# Side-chain swaps in an antibody Fv against cofilin

The starting design was an antibody Fv modelled against cofilin from Mycosarcoma maydis, with its heavy chain over a helical patch and its light chain along a neighbouring strand. All structures here were computed, and every statement about binding came from a prediction of the interface, not from a measurement.

Target sequence: MSSGVKVSQECLDKFQELKLGKKIKYIIYSLNDKNTEIVVQNTSTSTSYDDFLAELPPTECRYAIYDFEYEKGDAGKRNKICFFSWSPDDAKIKPKMVFASSKDALRKALVGISTEIQGTDFSEVSYDTVLDKVSRSTF

Starting design: VH: QVQLVQSGAEVKKPGASVKVSCKAFGYKFTNYAMHWVRQAPGQGLEWVGWIIPFFGSTNYAQKFQGRVTMTRDTSISTAYMELSRLRSDDTAVYYCARSGGSYSALDIWGQGTMVTVSS VL: DIQMTQSPSSVSASVGDRVTIACRASESISNYLNWYQQRPGKAPQLLIYAASKLESGVPSRFSGSGSGTDFTLTINSLQPEDFATYYCQQGQNGRLTFGGGTKLEIK

The predicted pose of the binder on its target:
């Protein structure tokens, strides 16, 4: 059941820029200070996955979109749009509950996501973990 | 108590290398990015790079690319910065500093390590 | 790299004064702007993060404002311990750049 949290229009607009323009490589979303709306916290053109990981705070929750590029054998380079739900173990309980109940509102609004990643620590969002998940899907 | 404790001052000749250590206390070392920032005498702050201790992955400022190596030993919660082919203008205090969030704010700083490069 | 221009480079003021320090980014950094205080011979200390949020333990006489490219640190009613050097820092994309610093001196 959703928390009733709204999704700002900027969340959708930046997602479309990522899908269509390919200049934005990742988007960080957060709840606003009052927990009433999901907002864009940052966008980046960086192609470094480690730059993205460096933006995941150890004590706060974030949603994210990463346009994940990888090589699939003889098929060449592939891209998969990955949705991240970052809910680290050291985040406070009430924020984690609001974050969990608000996920569907954002996830449903972001059409075209191919892979979902749940992360509570770096091991669950490592490059290799994501690579394994995106590589298992058919094209 | 959360703190970062750095190794002692170093005096080096041009062309040598220096390796500064930074030991973390009171928090989960692998969960936070570690930055290195330097300050030449009487000058401002200059970012050198960061390491993610969990993975050992690094990001260096362009100016230092090819001369700096950042590493860590997670078993002793210690980060390292090695700067090679030292020049006199590398004389500076080198700080380690922890980043705790998506704003790349540096919330905990080491005491600094003076590196003097002179012939 | 994103350039950070900080002004003034120094300012002389008295206890009780209000001081405003400006910081400008060469391109938008949203609210990824942090402020540090550095007392002589000491490591910098985080004052303000995310442009306007006070770090724990920082007195309320410090405030930050701005977004995008133009940012301001304001110190209301200066205290003797506030005479130090102040730096802004951008953290967009995890690649940091500092302003040149503002030295706040007592009259």
């Amino acid at each position: 059941m959703s928390s009733g949290v709204k999704v700002s229009q900027e969340c959708l607009d930046k997602f479309q820029e990522l899908k269509l323009g390919k200049k934005i490589k990742y988007i960080i979303y957060s709840l606003n200070d009052k927990n009433t709306e999901i907002v864009v916290q940052n966008t980046s053109t960086s192609t470094s996955y480690d730059d993205f990981l460096a933006e995941l705070p150890p004590t706060e929750c974030r949603y994210a979109i990463y346009d994940f590029e990888y090589e699939k054998g003889d098929a060449g380079k592939r891209n998969k749009i990955c949705f991240f739900s970052w809910s680290p173990d050291d985040a406070k309980i009430k924020p984690k509950m609001v974050f969990a109940s608000s996920k569907d509102a954002l996830r449903k609004a972001l059409v075209g996501i191919s892979t979902e990643i749940q992360g509570t620590d770096f091991s669950e969002v490592s490059y290799d973990t994501v690579l394994d998940k995106v590589s298992r899907s058919t094209f | 108590q959360v703190q970062l404790v750095q190794s002692g001052a170093e005096v080096k000749k041009p062309g040598a290398s220096v390796k500064v250590s930074c030991k973390a206390f009171g928090y989960k070392f692998t969960n936070y990015a570690m930055h290195w920032v330097r300050q030449a005498p009487g000058q401002g702050l200059e970012w050198v790079g960061w390491i993610i201790p969990f993975f050992g992955s690094t990001n260096y400022a362009q100016k230092f690319q090819g001369r700096v190596t950042m590493t860590r030993d997670t078993s002793i919660s210690t980060a390292y910065m090695e700067l090679s082919r030292l020049r006199s203008d590398d004389t500076a205090v080198y700080y380690c500093a922890r980043s705790g969030g998506s704003y790349s704010a540096l919330d905990i700083w080491g005491q600094g390590t003076m590196v003097t490069v002179s012939s | 790299d994103i350039q950070m221009t900080q002004s003034p480079s120094s300012v002389s003021a008295s206890v009780g004064d209000r001081v405003t320090i400006a910081c400008r980014a060469s391109e938008s950094i949203s609210n990824y702007l942090n402020w540090y205080q550095q007392r002589p011979g000491k490591a910098p200390q985080l004052l303000i993060y995310a442009a306007s949020k006070l770090e724990s333990g920082v007195p309320s006489r410090f405030s930050g404002s701005g977004s995008g490219t133009d940012f301001t640190l304001t110190i209301n009613s200066l205290q003797p311990e506030d005479f130090a050097t102040y730096y802004c820092q951008q953290g967009q994309n995890g690649r940091l750049t500092f302003g040149g610093g503002t030295k706040l001196e007592i009259k």

Numbering is sequential along each chain, and antibody residues are marked heavy or light. Heavy Trp50 and Ile52 covered cofilin Asp50 and Ala54, while heavy Phe54 and Phe55 met cofilin Phe122. Light Tyr32, Gln92 and Asn93 hydrogen-bonded to the strand running from cofilin Gln41 to Ser44.

## Heavy glycine 101 to isoleucine, light tyrosine 32 to glutamine

Heavy Gly101 grazed cofilin Ala54 and Pro57, while light Tyr32 hydrogen-bonded to cofilin Gln41 and Glu55. The swaps brought a large predicted loss of affinity, so the starting design remained the parent, the best design so far. The variant could not be placed reliably, leaving no contacts to explain the loss.

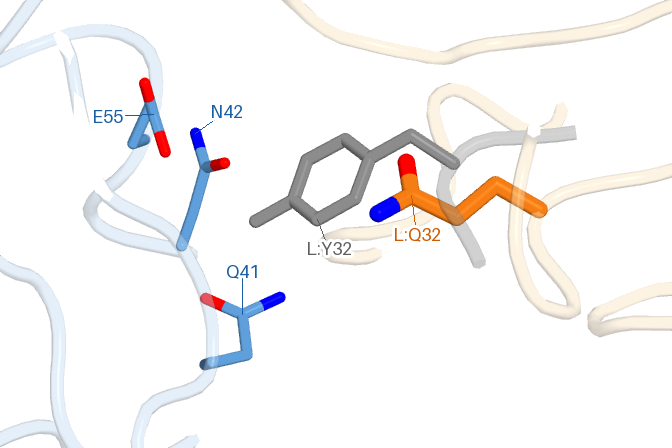
Light tyrosine 32 to glutamine near cofilin Gln41, Asn42 and Glu55, with the old side chain gray, the new one orange and the target blue. In every panel, a dashed line is a polar contact in that particular model; the description keeps to bonds found in a majority of the models.

## Heavy serine 102 to histidine, light glutamine 92 to tyrosine

Heavy Ser102 hydrogen-bonded to cofilin Arg62, and light Gln92 to cofilin Asn42. Predicted affinity was far lower, and the parent stayed. No dependable pose emerged, so crowding by the larger rings was only a guess.

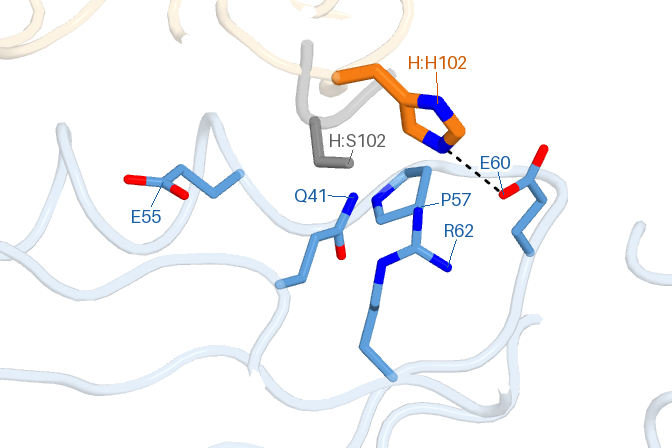
Heavy serine 102 to histidine near cofilin Pro57, Glu60 and Arg62.

## Heavy asparagine 31 to serine, light asparagine 31 to serine

Heavy Asn31 rested on cofilin Pro58, while light Asn31 had no stable partner on the target. The pair was expected to enhance affinity and became the parent. Heavy Ser31 only brushed cofilin Pro58 and Phe122, and light Ser31 stayed clear, so the contacts did not explain the gain.

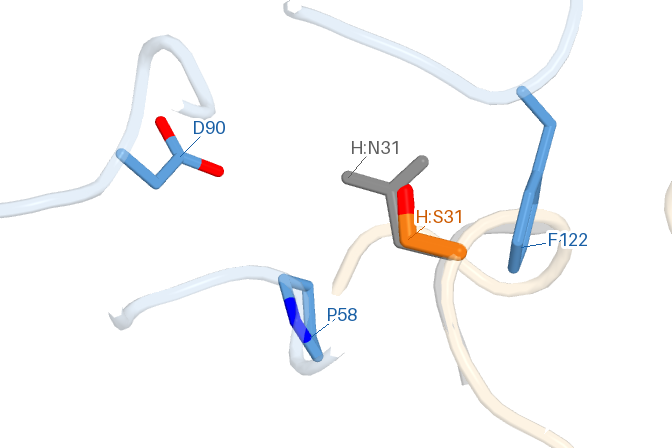
Heavy asparagine 31 to serine near cofilin Pro58, Asp90 and Phe122.

## Light tyrosine 32 to lysine, light glutamine 92 to tyrosine

Light Tyr32 lay across cofilin Gln41, Asn42 and Glu55, and light Gln92 hydrogen-bonded to the same Asn42. A large predicted loss ruled this variant out. Light Lys32 formed a salt bridge with cofilin Glu55 and light Tyr92 engaged cofilin Thr43 and Ser44, but the old tyrosine's hold on cofilin Gln41 vanished, as did the bridge from light Lys53 to cofilin Asp33. The new contacts apparently could not replace the old.

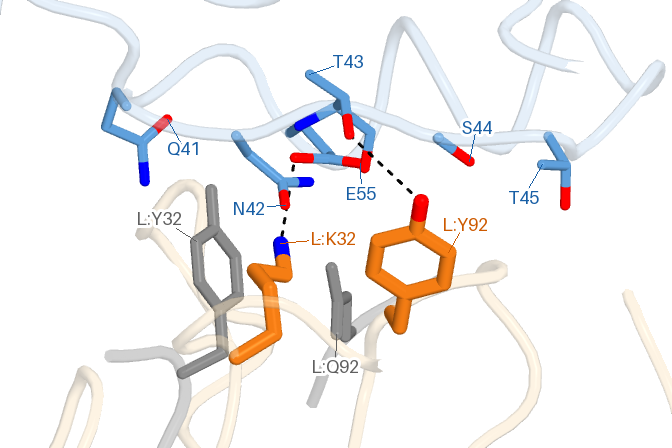
Light tyrosine 32 to lysine and glutamine 92 to tyrosine beside cofilin Gln41 through Thr45 and Glu55.

## Heavy isoleucine 52 to asparagine, heavy glycine 100 to isoleucine

Heavy Ile52 sat against cofilin Asp50, Ala54 and Phe122, while heavy Gly100 skimmed cofilin Pro58. The swaps were expected to reduce affinity sharply and were dropped. The pose was uncertain; a polar amide in a hydrophobic patch or bulk in place of glycine could have been responsible.

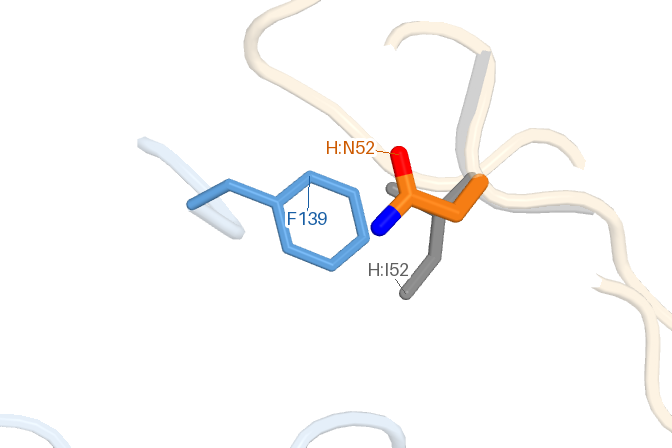
Heavy isoleucine 52 to asparagine with cofilin Phe139, the parent overlaid on the new pose.

## Heavy phenylalanine 55 to isoleucine, heavy tyrosine 103 to glutamine

Heavy Phe55 nestled against cofilin Leu53, Phe122 and Ser126, and heavy Tyr103 leaned on cofilin Gln41. Predicted affinity fell steeply, leaving the parent in place. Removing both rings may have cost too much packing, though there was no trustworthy pose to confirm it.

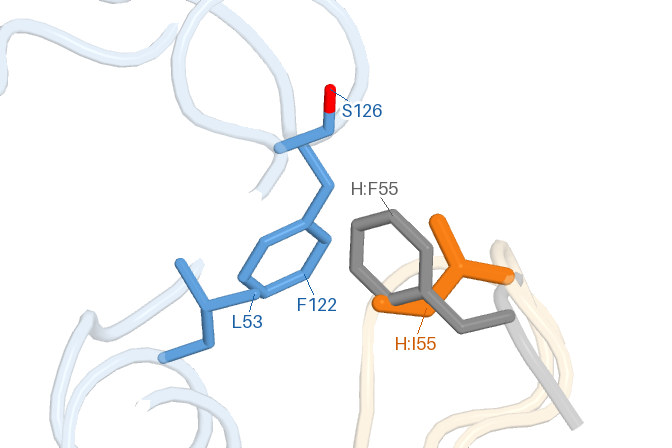
Heavy phenylalanine 55 to isoleucine near cofilin Leu53, Phe122 and Ser126.

## Heavy serine 104 to phenylalanine, light glutamate 55 to glutamine

Neither old residue touched cofilin consistently. Predicted affinity was higher, and both swaps were carried forward. Heavy Phe104 now covered cofilin Ala54 and Glu55, heavy Ser31 settled on cofilin Pro58, and heavy Ile52 reached cofilin Leu53. Light Gln55 made no lasting contact, so the ring filling unused space was the likelier cause, although the swaps were not tested separately.

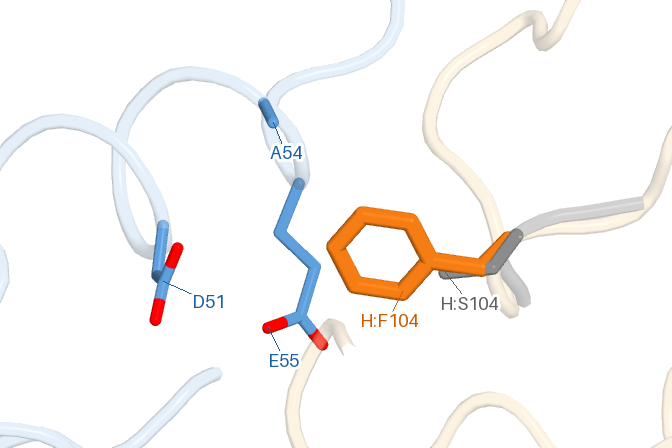
Heavy serine 104 to phenylalanine near cofilin Asp51, Ala54 and Glu55.

## Heavy asparagine 59 to tyrosine, heavy tyrosine 103 to leucine

Heavy Asn59 hydrogen-bonded to cofilin Asp51, and heavy Tyr103 lay against cofilin Gln41. The result was a predicted loss, and neither swap was kept. Heavy Tyr59 found no steady partner, heavy Leu103 met cofilin Asn42 instead, and heavy Trp50 and Ile52 lifted off cofilin Ala54. A looser fit on the helix probably contributed.

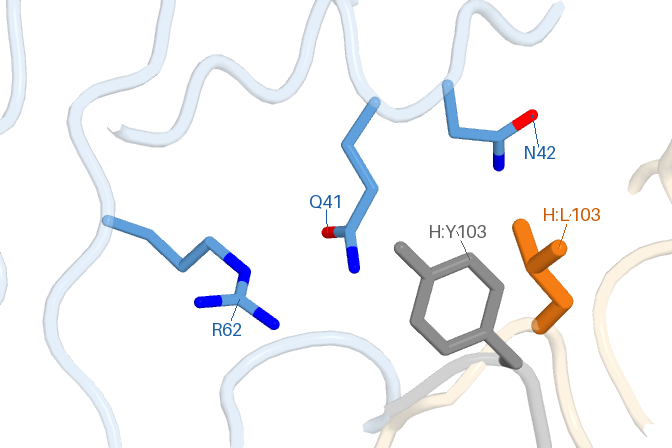
Heavy tyrosine 103 to leucine near cofilin Gln41, Asn42 and Arg62.

## Heavy tyrosine 103 to histidine

Here heavy Tyr103, resting on cofilin Gln41, was changed alone. The swap was expected to reduce affinity and was set aside. Histidine kept that contact, but heavy Trp50 left cofilin Asp51 and heavy Ser31 left cofilin Pro58. The larger ring may have supported this parent's seating better.

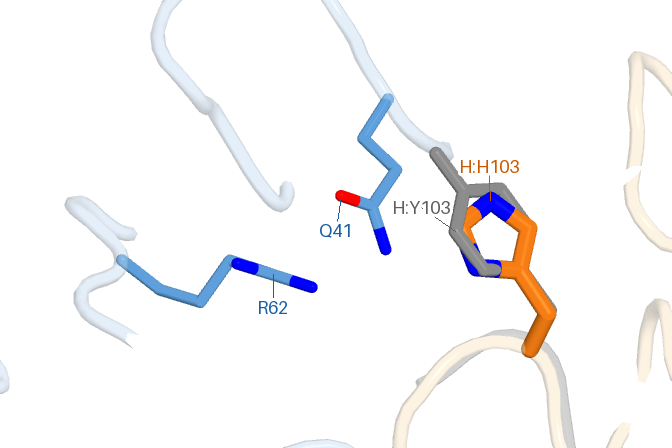
Heavy tyrosine 103 to histidine near cofilin Gln41 and Arg62.

## Heavy serine 102 to histidine

In this parent, heavy Ser102 hydrogen-bonded to cofilin Glu60 and Arg62. Predicted affinity was lower with histidine, so serine stayed. Both bonds survived, but among other shifts heavy Ile52 lost cofilin Phe122 and heavy Ser57 stopped packing against cofilin Asp50. Accommodating a rigid ring may have disturbed the fit elsewhere.

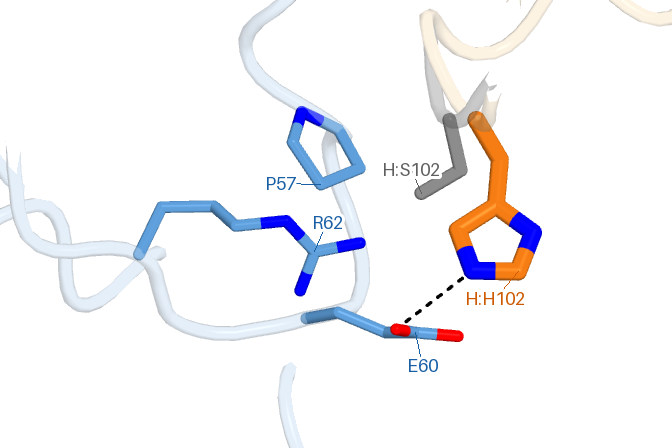
Heavy serine 102 to histidine near cofilin Pro57, Glu60 and Arg62.

## Heavy alanine 33 to valine

Heavy Ala33 had no persistent contact with the target. Valine gave a predicted gain and joined the parent. It reached cofilin Ala54, while heavy Ile52 traded cofilin Leu53 for Asp50. The added methyl groups probably closed a small hydrophobic gap.

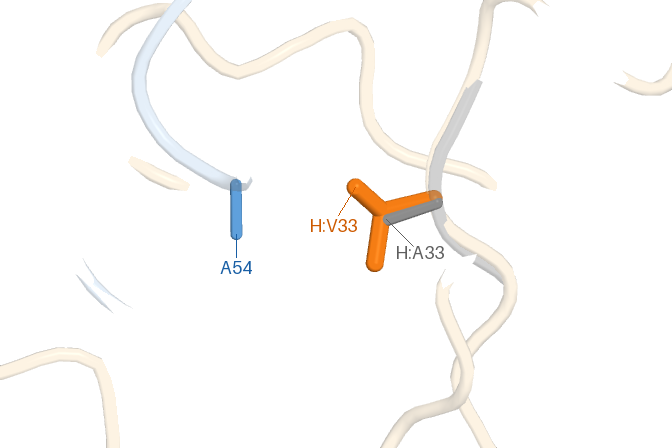
Heavy alanine 33 to valine near cofilin Ala54.

## Heavy tryptophan 50 to valine, heavy phenylalanine 55 to valine

Heavy Trp50 spanned cofilin Asp50, Asp51 and Ala54, and heavy Phe55 met cofilin Leu53, Phe122 and Ser126. Predicted affinity dropped, and the parent was retained. Heavy Val50 lost steady contact, heavy Val55 scarcely reached cofilin Asp50, and heavy Ile52 also lost packing. Valine seemed too short to stand in for these rings.

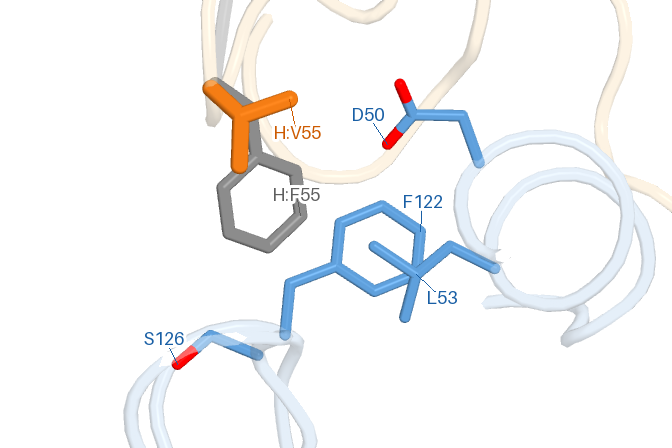
Heavy phenylalanine 55 to valine near cofilin Asp50, Leu53, Phe122 and Ser126.

## Heavy serine 31 to tryptophan

Heavy Ser31 sat on cofilin Pro58. Predicted affinity was about the same with tryptophan, which was not adopted. The indole kept that contact and added cofilin Asp121, but heavy Ile52 and Ser57 lost packing, perhaps cancelling any benefit.

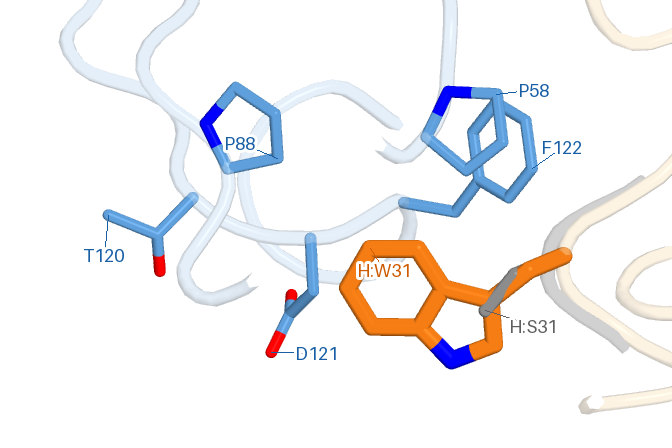
Heavy serine 31 to tryptophan near cofilin Pro58, Asp121 and Phe122.

## Heavy serine 102 to lysine, heavy tyrosine 103 to histidine

Heavy Ser102 hydrogen-bonded to cofilin Arg62, and heavy Tyr103 touched cofilin Gln41. The swaps left predicted affinity essentially unchanged, and the parent stood. Heavy Lys102 formed a salt bridge with cofilin Glu60, and heavy His103 bonded to the backbone of cofilin Gln41. These polar additions may have balanced the departure of heavy Trp50 and Ile52 from cofilin Ala54.

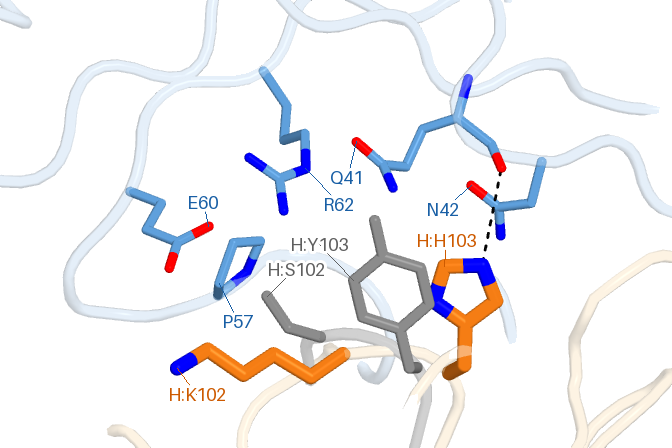
Heavy serine 102 to lysine and tyrosine 103 to histidine near cofilin Gln41, Glu60 and Arg62.

## Heavy lysine 28 to tryptophan, heavy phenylalanine 54 to glutamine

Heavy Lys28 formed a salt bridge with cofilin Asp90, and heavy Phe54 pressed against cofilin Phe122 and Ser123. The predicted loss was large, and the variant was discarded. It gave up both a charge pair and aromatic packing, but without a reliable pose neither could be singled out.

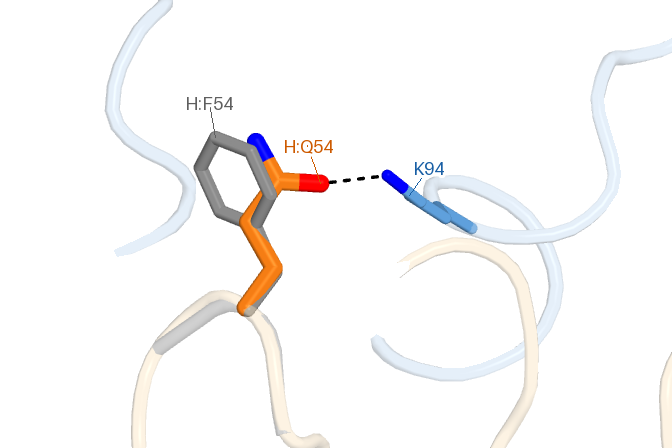
Heavy phenylalanine 54 to glutamine with cofilin Lys94, the parent overlaid on the new pose.

## Heavy isoleucine 52 to valine, light lysine 53 to asparagine

Heavy Ile52 contacted cofilin Asp50, Ala54 and Phe122, while light Lys53 paired with cofilin Asp33. Together the swaps were expected to reduce affinity, so they were not kept. Heavy Val52 only grazed the patch, and light Asn53 lost the salt bridge. Either shortening could have mattered.

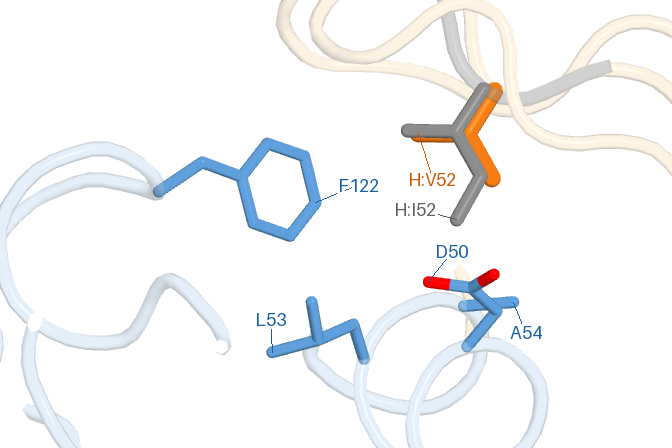
Heavy isoleucine 52 to valine near cofilin Asp50, Leu53, Ala54 and Phe122.

## Heavy phenylalanine 55 to isoleucine, light lysine 53 to asparagine

Heavy Phe55 lay among cofilin Leu53, Phe122 and Ser126, and light Lys53 bridged to cofilin Asp33. Predicted affinity was lower, and the parent remained. Heavy Ile55 merely brushed cofilin Asp50 and Leu53, suggesting that hydrophobicity without the ring's reach was insufficient, though the missing salt bridge could also explain the loss.

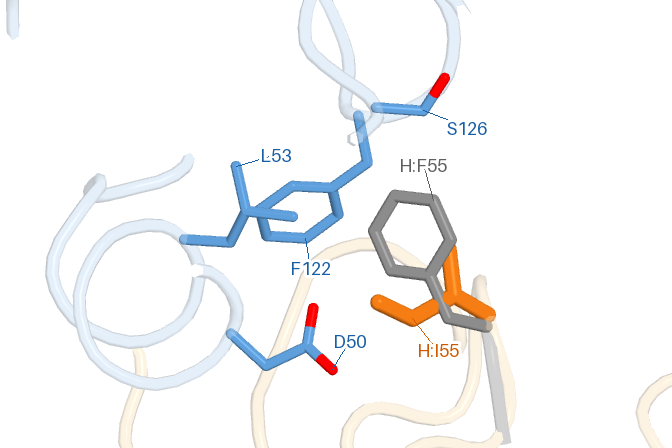
Heavy phenylalanine 55 to isoleucine near cofilin Asp50, Leu53, Phe122 and Ser126.

## Heavy phenylalanine 104 to tyrosine, light glutamine 92 to asparagine

Heavy Phe104 covered cofilin Ala54 and Glu55, and light Gln92 hydrogen-bonded to cofilin Asn42 and the Thr43 backbone. Predicted affinity held roughly level, so the parent was kept. Heavy Tyr104 preserved the packing and bonded to the backbone of cofilin Asp51, while light Asn92 held cofilin Asn42 but not Thr43. These conservative swaps seemed to exchange contacts of similar value.

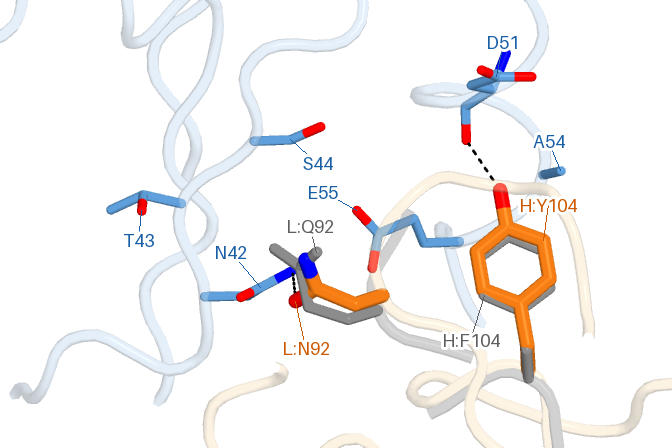
Heavy phenylalanine 104 to tyrosine and light glutamine 92 to asparagine near cofilin Asn42, Thr43, Asp51, Ala54 and Glu55.

## The final design

The best design carried heavy asparagine 31 to serine, heavy alanine 33 to valine, heavy serine 104 to phenylalanine, light asparagine 31 to serine and light glutamate 55 to glutamine. Its predicted affinity was far higher than the starting design's, and its interface was modelled with confidence.

Final sequence: VH: QVQLVQSGAEVKKPGASVKVSCKAFGYKFTSYVMHWVRQAPGQGLEWVGWIIPFFGSTNYAQKFQGRVTMTRDTSISTAYMELSRLRSDDTAVYYCARSGGSYFALDIWGQGTMVTVSS VL: DIQMTQSPSSVSASVGDRVTIACRASESISSYLNWYQQRPGKAPQLLIYAASKLQSGVPSRFSGSGSGTDFTLTINSLQPEDFATYYCQQGQNGRLTFGGGTKLEIK

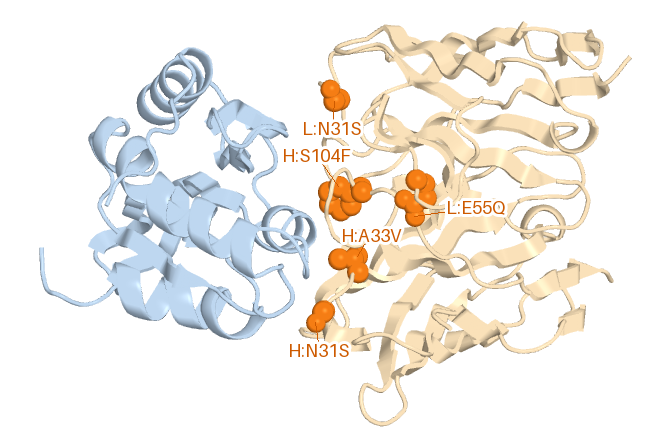
The final complex, with cofilin pale blue, the antibody pale orange and the side chains changed from the start as orange spheres.

## What cofilin wants from a binder

The predictions favored hydrophobic cover over cofilin Ala54 and Phe122: aromatic rings at heavy 50, 54 and 55, isoleucine at heavy 52, valine at heavy 33, and phenylalanine or perhaps tyrosine at heavy 104. Heavy 33 and 104 both reached cofilin Ala54 from previously idle positions, although only the valine was tested alone.

Around that core, they favored keeping light Tyr32 and an amide at light 92 against cofilin Gln41 and Asn42, heavy Asn59 opposite cofilin Asp51, and lysines at heavy 28 and light 53 opposite cofilin Asp90 and Asp33. Heavy Ser102 and Tyr103 each did better than a lone histidine replacement, though a lysine and histidine pair was tolerated. Heavy 31 accepted either serine or tryptophan.

Mostly on the evidence of paired swaps, the predictions argued against shrinking the core side chains, making them polar, or putting bulk at heavy Gly100, heavy Gly101 or light Gln92. They favored filling gaps beside the helix while leaving the main contacts in place.